Side-chain changes in a minibinder against a phage DNA ligase

The target was a DNA ligase from an unclassified member of the Caudoviricetes, the tailed phages, and the sequence used may represent just one of its domains.

Target sequence: MAQRTLFSRPSGPKVSKPIKRRPKVQLDREVLELINRRQRQILVHSNLYYRQNVNLITDAQYDRWSHQLYDLIQDHPKEFRKSAWYEAFRTFDGNTGMGLPYTDPWVEGTATHLLKISGGQPT

The site was mostly helical. It included a basic stretch with Arg37, Arg38 and Arg40, a neighbouring region around Gln61, Arg64 and Trp65, and a more hydrophobic surface running from Trp106 to Ser118. The binder was a 92-residue miniprotein that faced this site mainly through its second helix.

Starting binder: MKKSFSSSFSSAKMKKLSKIVEKNLKQYLMDEPTDSRLKEFLFDLQAFLAFLEDFKEIVESQGDENAEEYLKIVNDAISEVKDKIKIEKSKQ

Co-folded model of the target and the binder:
């Protein structure tokens, strides 16, 4: 019953215009997921580095993910605003995790779990 | 500045990690947590998913001759873990 209104189909939000200025538009969810993943990666590997004194990835890989996250934040402000660690990353410059909240209990628990799985131990 | 755990992942280490993925996946899929353990179990699953995501990107970046095999293992594991998380979350 509800789906038959020709003009008001949920597009109410915006559908009427493809907007897809950029075609893949609905990739909003994929971009948001990627931002969330990069945020988690930077936080967790910063915890391993600054708090647990180990690296599970190379410095080059960390830097690559850092620069990518910075670019994602600049290119996708809408998705960034909805991301899991928006406030923490508002001033992120893409270079260091030192000022980030890598001591957050969730971050440290995740980092410790990664270390355990990879065969390393916190020291 | 801190000690690097490794400068890059060797083929032997990637093979070992792929076996660890398969073993942990099997264990997580067999587990049926009690209500009192559900939050801890979901955290462990989400942390394992984080490990899988990181391992996948490392495999993609390093050009290992067995990369295709490792990517299949890790992608299948990611899919299964996401499904398991969804199932267990529905019990809350």
């Amino acid at each position: 019953m509800a789906q038959r209104t020709l003009f008001s189909r949920p597009s109410g939000p915006k559908v009427s215009k493809p907007i897809k200025r950029r075609p893949k538009v609905q990739l909003d969810r994929e971009v948001l997921e990627l931002i969330n993943r990069r945020q988690r990666q930077i936080l967790v590997h910063s915890n391993l580095y600054y708090r647990q004194n180990v690296n599970l990835i190379t410095d080059a890989q960390y830097d690559r993910w850092s620069h990518q996250l910075y670019d994602l934040i600049q290119d996708h402000p809408k998705e960034f605003r909805k991301s899991a660690w928006y406030e923490a990353f508002r001033t992120f410059d893409g270079n260091t995790g030192m000022g980030l909240p890598y001591t957050d209990p969730w971050v440290e628990g995740t980092a410790t779990h990664l270390l355990k799985i990879s065969g390393g131990q916190p020291t | 500045m801190k000690k690097s755990f490794s400068s890059s992942f060797s083929s032997a280490k990637m093979k070992k990690l792929s076996k660890i993925v398969e073993k942990n996946l099997k264990q997580y899929l067999m587990d049926e947590p009690t209500d009192s353990r559900l939050k801890e179990f979901l955290f462990d699953l989400q942390a394992f998913l984080a490990f899988l995501e990181d391992f996948k990107e490392i495999v993609e970046s390093q050009g290992d001759e067995n990369a295709e095999e490792y990517l299949k293992i890790v992608n299948d594991a990611i899919s299964e873990v996401k499904d398991k998380i969804k199932i267990e979350k529905s019990k809350q």

All structures and outcomes here came from computational prediction, and none was measured in an assay. Each round made one or more swaps in the template, meaning the best binder so far, and was judged against it.

Round 1. Introducing F51I into the binder sharply lowered its predicted affinity for the target. Phe51, on helix 2, had rested against the target's Leu114, Ile117 and Ser118, whereas the variant could not be placed with confidence. Isoleucine is also hydrophobic, but it is shorter and branches beside the backbone, so its shape may have suited this patch poorly. The template stayed.

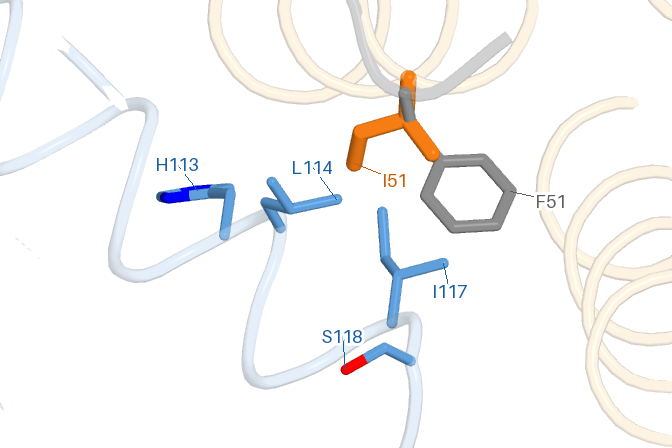
The F51I swap near target His113, Leu114, Ile117 and Ser118, with the old side chain gray, the new one orange and target residues blue. The close-ups each come from a single predicted structure, whose polar contacts are dashed; the text counts only contacts that most of the models share.

Round 2. Judged against the template, the L17M/F43W/D54S variant's modelled hold was far looser, and no reliable complex emerged. Leu17 on helix 1 had only grazed target Ser118. On helix 2, Phe43 had lain against target Trp106 and Gly109, while Asp54 had paired with target Arg40, hydrogen-bonded to Gln41 and His45, and touched Trp65. Tryptophan may have crowded its site, or serine may have broken that polar network, but the effects could not be separated.

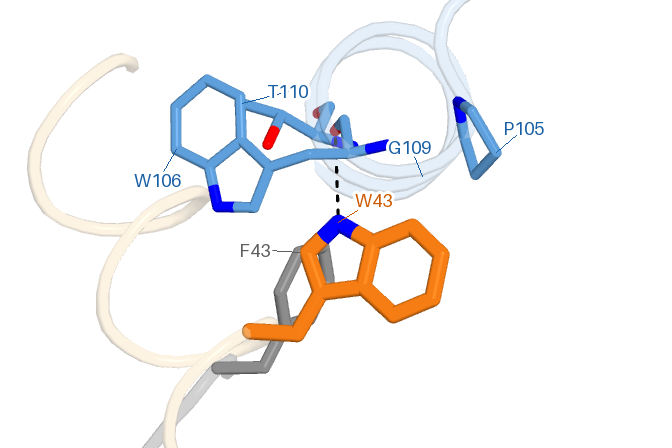
The F43W swap beside target Pro105, Trp106, Gly109 and Thr110.

Round 3. As a result of S61G, predicted affinity held. Binder Ser61, on helix 2, gave up its hydrogen bond to the target's Gln61, while binder Leu17 settled against target Ser118. The serine's bond was apparently worth little, or was compensated. Without a gain, the swap was not kept.

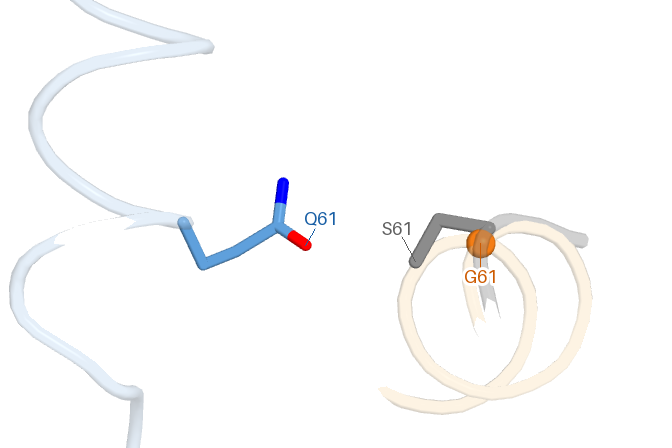
The S61G swap opposite target Gln61.

Round 4. Introducing Q46N raised the binder's computed affinity. Neither amide side chain at this helix 2 position made steady contact with the target, so direct contacts did not explain the gain. The binder's pose shifted, which suggested an indirect effect on how it was seated. This variant became the template.

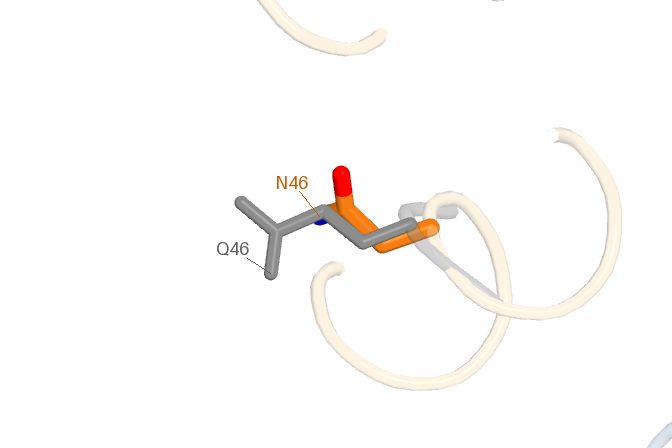
The Q46N swap, with no target residue near enough to draw.

Round 5. The S8D/K16R/F51Y variant's predicted hold was much looser than the template's, with no dependable placement. Ser8 in the binder's N-terminal loop and Lys16 on helix 1 had only brushed target Thr58 and Gln121, respectively. Phe51 was the most engaged of these residues, and an added hydroxyl might not have fitted against target Leu114, Ile117 and Ser118, though that swap was not tested alone.

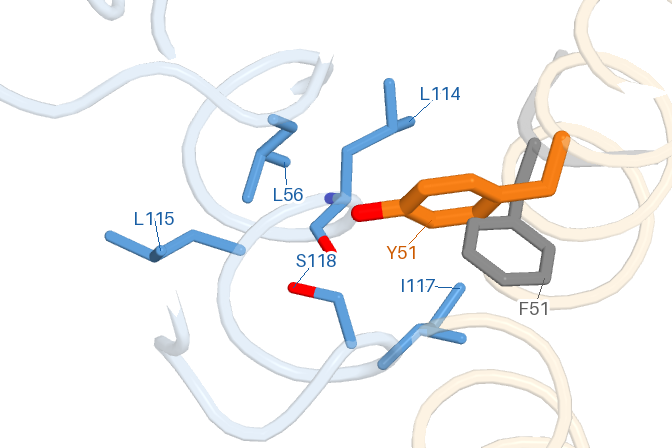
The F51Y swap laid onto the earlier pose, near target Leu114, Ile117 and Ser118.

Round 6. With E57D/S61E/N75Q, predicted affinity increased. On helix 2, the shorter Asp57 kept the glutamate's salt bridges to target Arg37 and Arg38, its hydrogen bond to Gln41 and its contact with Trp65, and it also nestled against Arg37. Binder Glu61 retained the hydrogen bond to target Gln61, added one to Trp65, and formed salt bridges with Arg38 and Arg64. Binder Ile58 now met target Gln61 and Trp65, while position 75 on helix 3 remained out of contact. Better charge pairing with the arginines was a plausible cause, although no single swap could be credited. All three entered the template.

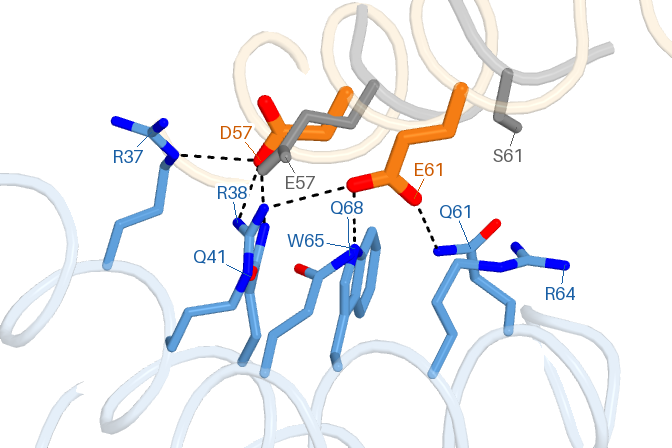
The E57D/S61E swaps among target Arg37, Arg38, Gln41, Gln61, Arg64 and Trp65.

Round 7. Introducing K2L/S4Y/I20L lowered predicted affinity. In the binder's loop, position 2 had no steady contact before or after, and Tyr4 gained one with target Asn55. On helix 1, Ile20 had fitted against target Ile117 and Ser118, but leucine only skimmed Ile117. That lost packing may have outweighed the new loop contact, and the swaps were dropped.

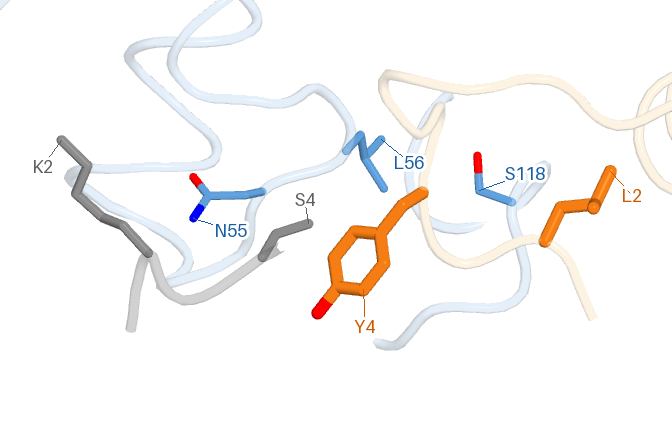
The K2L/S4Y swaps near target Asn55, Leu56 and Ser118, with the old binder laid onto the new pose.

Round 8. Against the template, the K16L/A50S/E61A variant's computed hold was looser. Binder position 16 still just grazed target Gln121. Ser50 on helix 2, like the alanine before it, touched and hydrogen-bonded to target Arg40. Ala61, however, lost all the glutamate's links to target Arg38, Gln61, Arg64 and Trp65, making the missing carboxylate the likeliest cause.

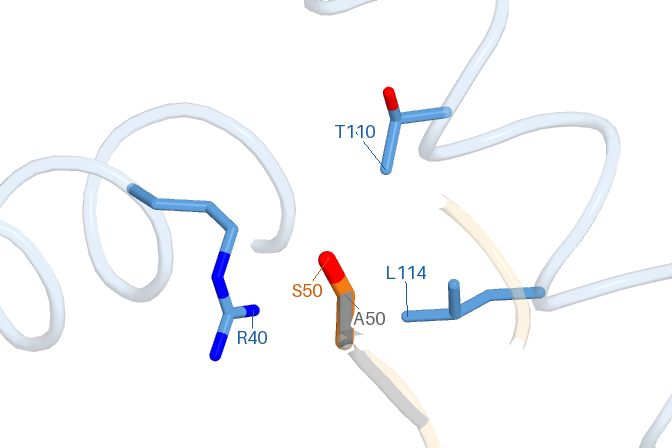
The A50S swap near target Arg40, Thr110 and Leu114.

Round 9. As a result of S6G/F9L/D54N, modelled affinity decreased steeply, and the binder's position became uncertain. In its loop, Ser6 had scarcely reached target Thr58, while Phe9 had covered target Ile57 and Thr58. Asparagine resembles Asp54 in size but lacks the charge for a salt bridge with target Arg40. That loss may have mattered, as may the loop changes.

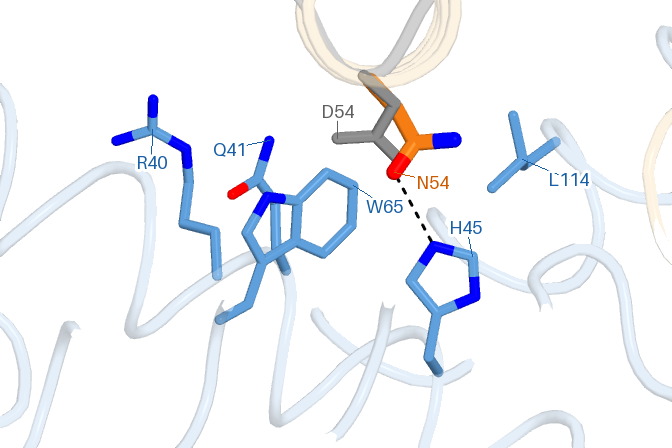
The D54N swap among target Arg40, Gln41, His45 and Trp65.

Round 10. Introducing S79N left predicted affinity about where it was. Neither residue at this helix 3 position engaged the target. Binder Ile20 lost contact with target Ser118 at no evident cost, and the template stayed.

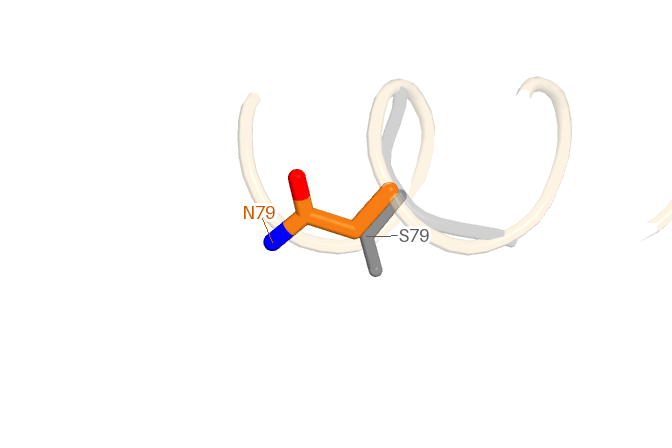
The S79N swap, with no target residue within drawing range.

Round 11. The L49F variant's predicted hold was looser than the template's. Position 49 on helix 2 had no steady target contact with either side chain, although binder Phe9 came away from target Thr58. The bulkier ring may have disturbed the binder's own packing, but the contacts offered no firm explanation.

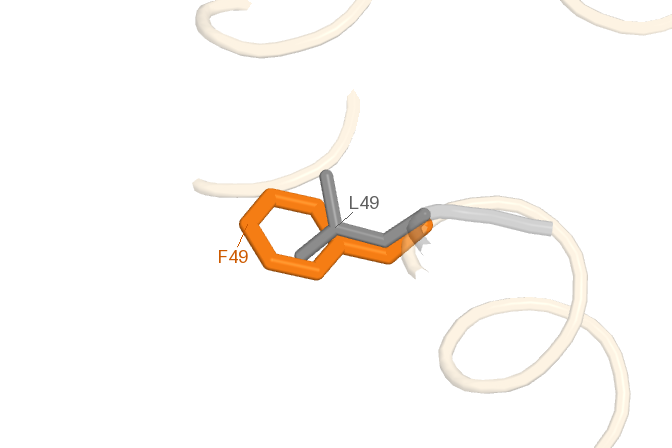
The L49F swap, shown without target residues because none is close enough.

Round 12. Following F9I/D57E/E61S, computed affinity decreased. Binder Ile9 only brushed target Thr58, where phenylalanine had covered both it and Ile57. Binder Glu57 kept the salt bridges but no longer nestled against target Arg37, and Ser61 retained only the hydrogen bond to target Gln61. Binder Ile58 left target Trp65, while Met1 picked up target Tyr62. Undoing these helix 2 swaps from round 6 supported their value, though F9I clouded the comparison.

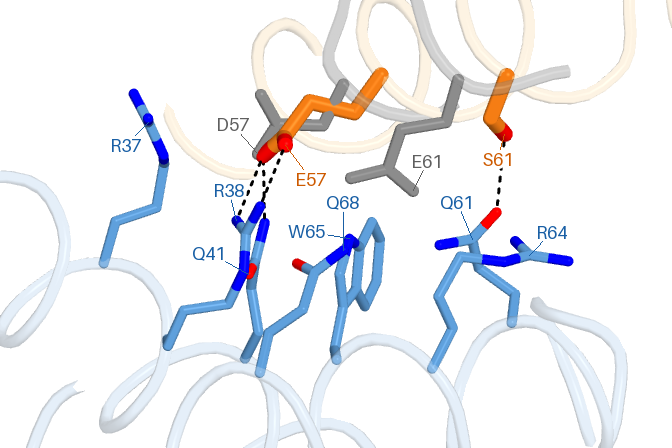
The D57E/E61S swaps facing target Arg37, Arg38, Gln41, Gln61, Arg64 and Trp65.

Round 13. Introducing K2S kept the binder's predicted affinity roughly level. Lys2 had no steady partner in the template, and serine made only glancing contact with target Asp59. Binder Ile20 again slipped off target Ser118. The loop's tip seemed to contribute little, and the swap was not adopted.

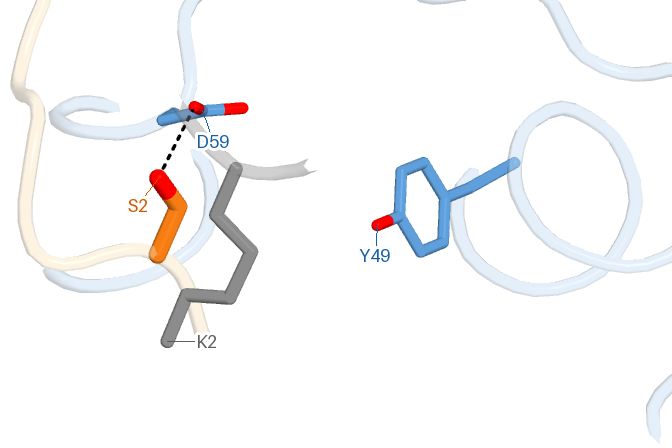
The K2S swap near target Tyr49 and Asp59.

Round 14. Compared with the template, the L17S/A47H/E61Y variant's modelled hold was far looser, and no trustworthy pose was found. Binder Leu17 had no steady target contact, but Ala47 on helix 2 had sat against target Thr110 and His113, where histidine may have been too large. Tyrosine also removed the charge with which Glu61 had engaged target Arg38 and Arg64. Any of the swaps could have contributed.

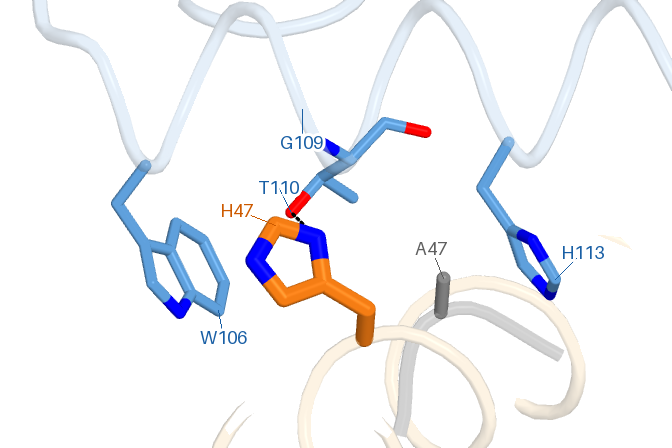
The A47H swap beside target Trp106, Gly109, Thr110 and His113.

Round 15. After Y28V, predicted affinity held. Valine on helix 1 could not make the tyrosine's hydrogen bond to target His113. Meanwhile, binder Glu61 traded its salt bridge with target Arg64 for a hydrogen bond to Gln68. Neither lost contact appeared indispensable, and the template was unchanged.

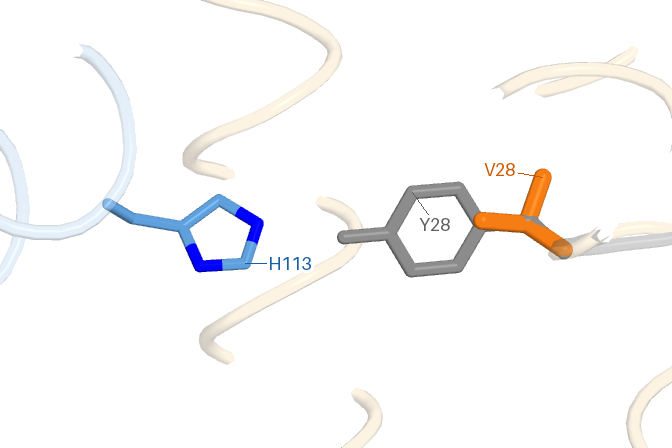
The Y28V swap next to target His113.

Round 16. Introducing I20K/F48M/E61G greatly lowered predicted affinity and left no credible pose. Binder Ile20 and Phe48, from helices 1 and 2, had both leaned on target Ile117, a poor neighbour for a charged lysine. Glycine removed the polar contacts of Glu61, but it had been tolerated in place of serine in round 3, so the changes around Ile117 probably shared the blame.

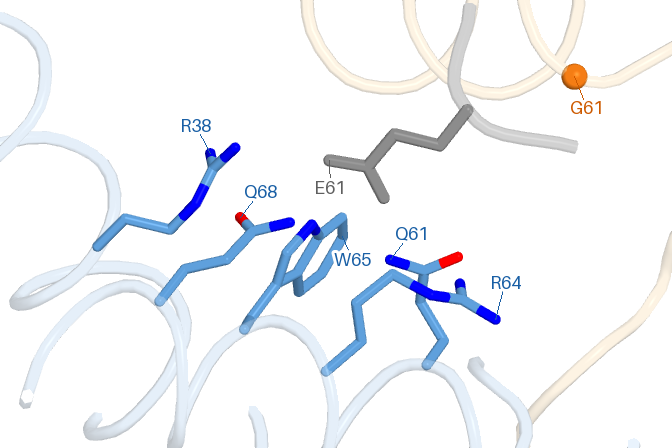
The E61G swap laid onto the earlier pose, opposite target Arg38, Gln61, Arg64 and Trp65.

Round 17. The K16H/I20F/D57Y variant's computed hold was much looser than the template's, and its placement was unreliable. Binder Lys16 had been marginal, just reaching target Gln121. The other swaps put large rings where Ile20 had met target Ile117 and Ser118, and where Asp57 had paired with target Arg37 and Arg38. Crowding and lost charge were both reasonable suspects.

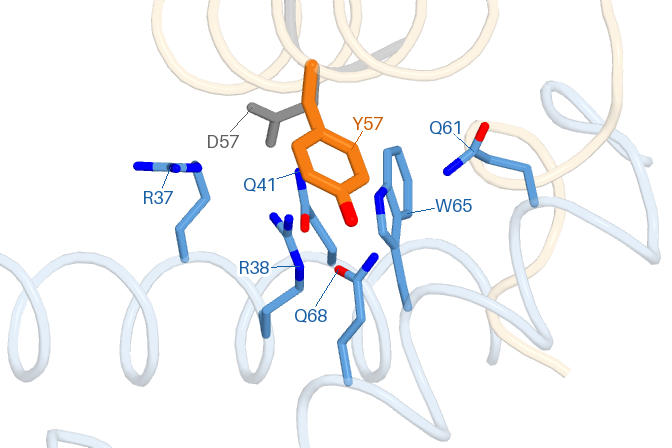
The D57Y swap laid onto the earlier pose, among target Arg37, Arg38, Gln41 and Trp65.

Round 18. As a result of A50G/F51Y/D54N, predicted affinity decreased sharply, with no convincing complex. On helix 2, Ala50 and Asp54 had both engaged target Arg40, and Phe51 had met target Leu114 and Ile117. Glycine may have destabilized the helix, while the other swaps had each appeared in an earlier steep decline, also in combination.

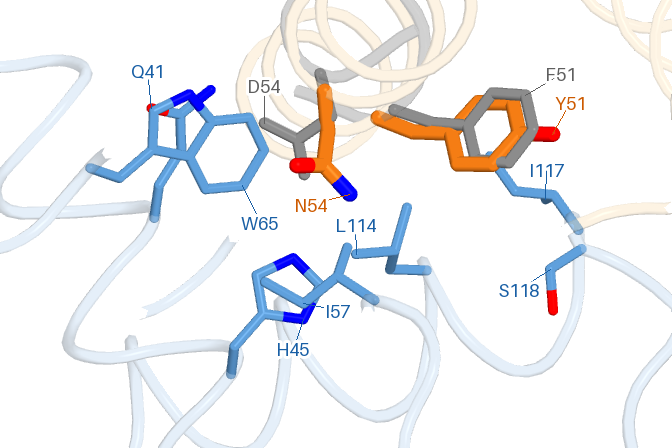
The F51Y/D54N swaps near target Gln41, His45, Trp65, Leu114 and Ile117.

Round 19. Introducing F51Q left predicted affinity about the same. Glutamine preserved the packing against target Leu114 and Ile117 and added a hydrogen bond to Ser118. Binder Asn24 gained a hydrogen bond to the backbone of target Ile117, while Phe9 lost target Ile57 and Thr58, and Ile20 lost Ile117. An aromatic ring was therefore not required. Taken with the isoleucine and tyrosine variants, this suggested that reach and shape mattered more than hydrophobicity alone. The swap was not kept.

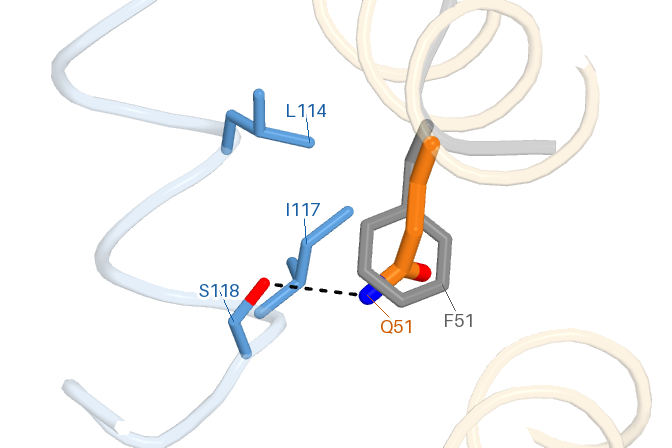
The F51Q swap against target Leu114, Ile117 and Ser118.

The best design overall was the template from round 6, carrying Q46N/E57D/S61E/N75Q. Its interface was modelled with confidence, and its predicted affinity was far higher than the starting binder's.

Final binder: MKKSFSSSFSSAKMKKLSKIVEKNLKQYLMDEPTDSRLKEFLFDLNAFLAFLEDFKDIVEEQGDENAEEYLKIVQDAISEVKDKIKIEKSKQ

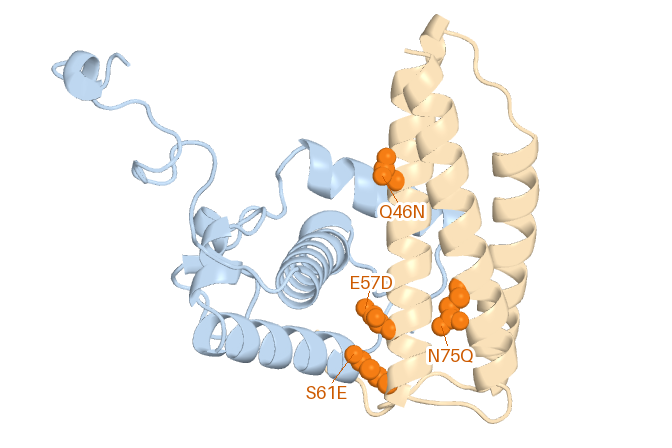
The final complex, with the target pale blue, the binder pale orange and side chains that differ from the start as orange spheres.

The predictions favored an acidic face on binder helix 2, with Glu53 and Asp54 toward target Arg40, Asp57 toward Arg37 and Arg38, and Glu61 toward Arg38 and Arg64. Beside it, they favored small residues at binder positions 47 and 50, and close hydrophobic packing from Phe43 on target Trp106, Ile58 on Trp65, and Ile20 and Phe48 on Ile117. Binder position 51 accepted phenylalanine or glutamine against target Leu114 and Ile117. Away from direct contact, asparagine was preferred to glutamine at binder position 46, while positions 2, 28 and 79 tolerated the single swaps tried. The clearest changes to avoid were isoleucine at 51 and phenylalanine at 49. On the weaker evidence of combined swaps, the predictions also disfavored removing the charge at 54, 57 or 61, adding bulk at 43 or 47, tyrosine at 51, and replacing Ile20.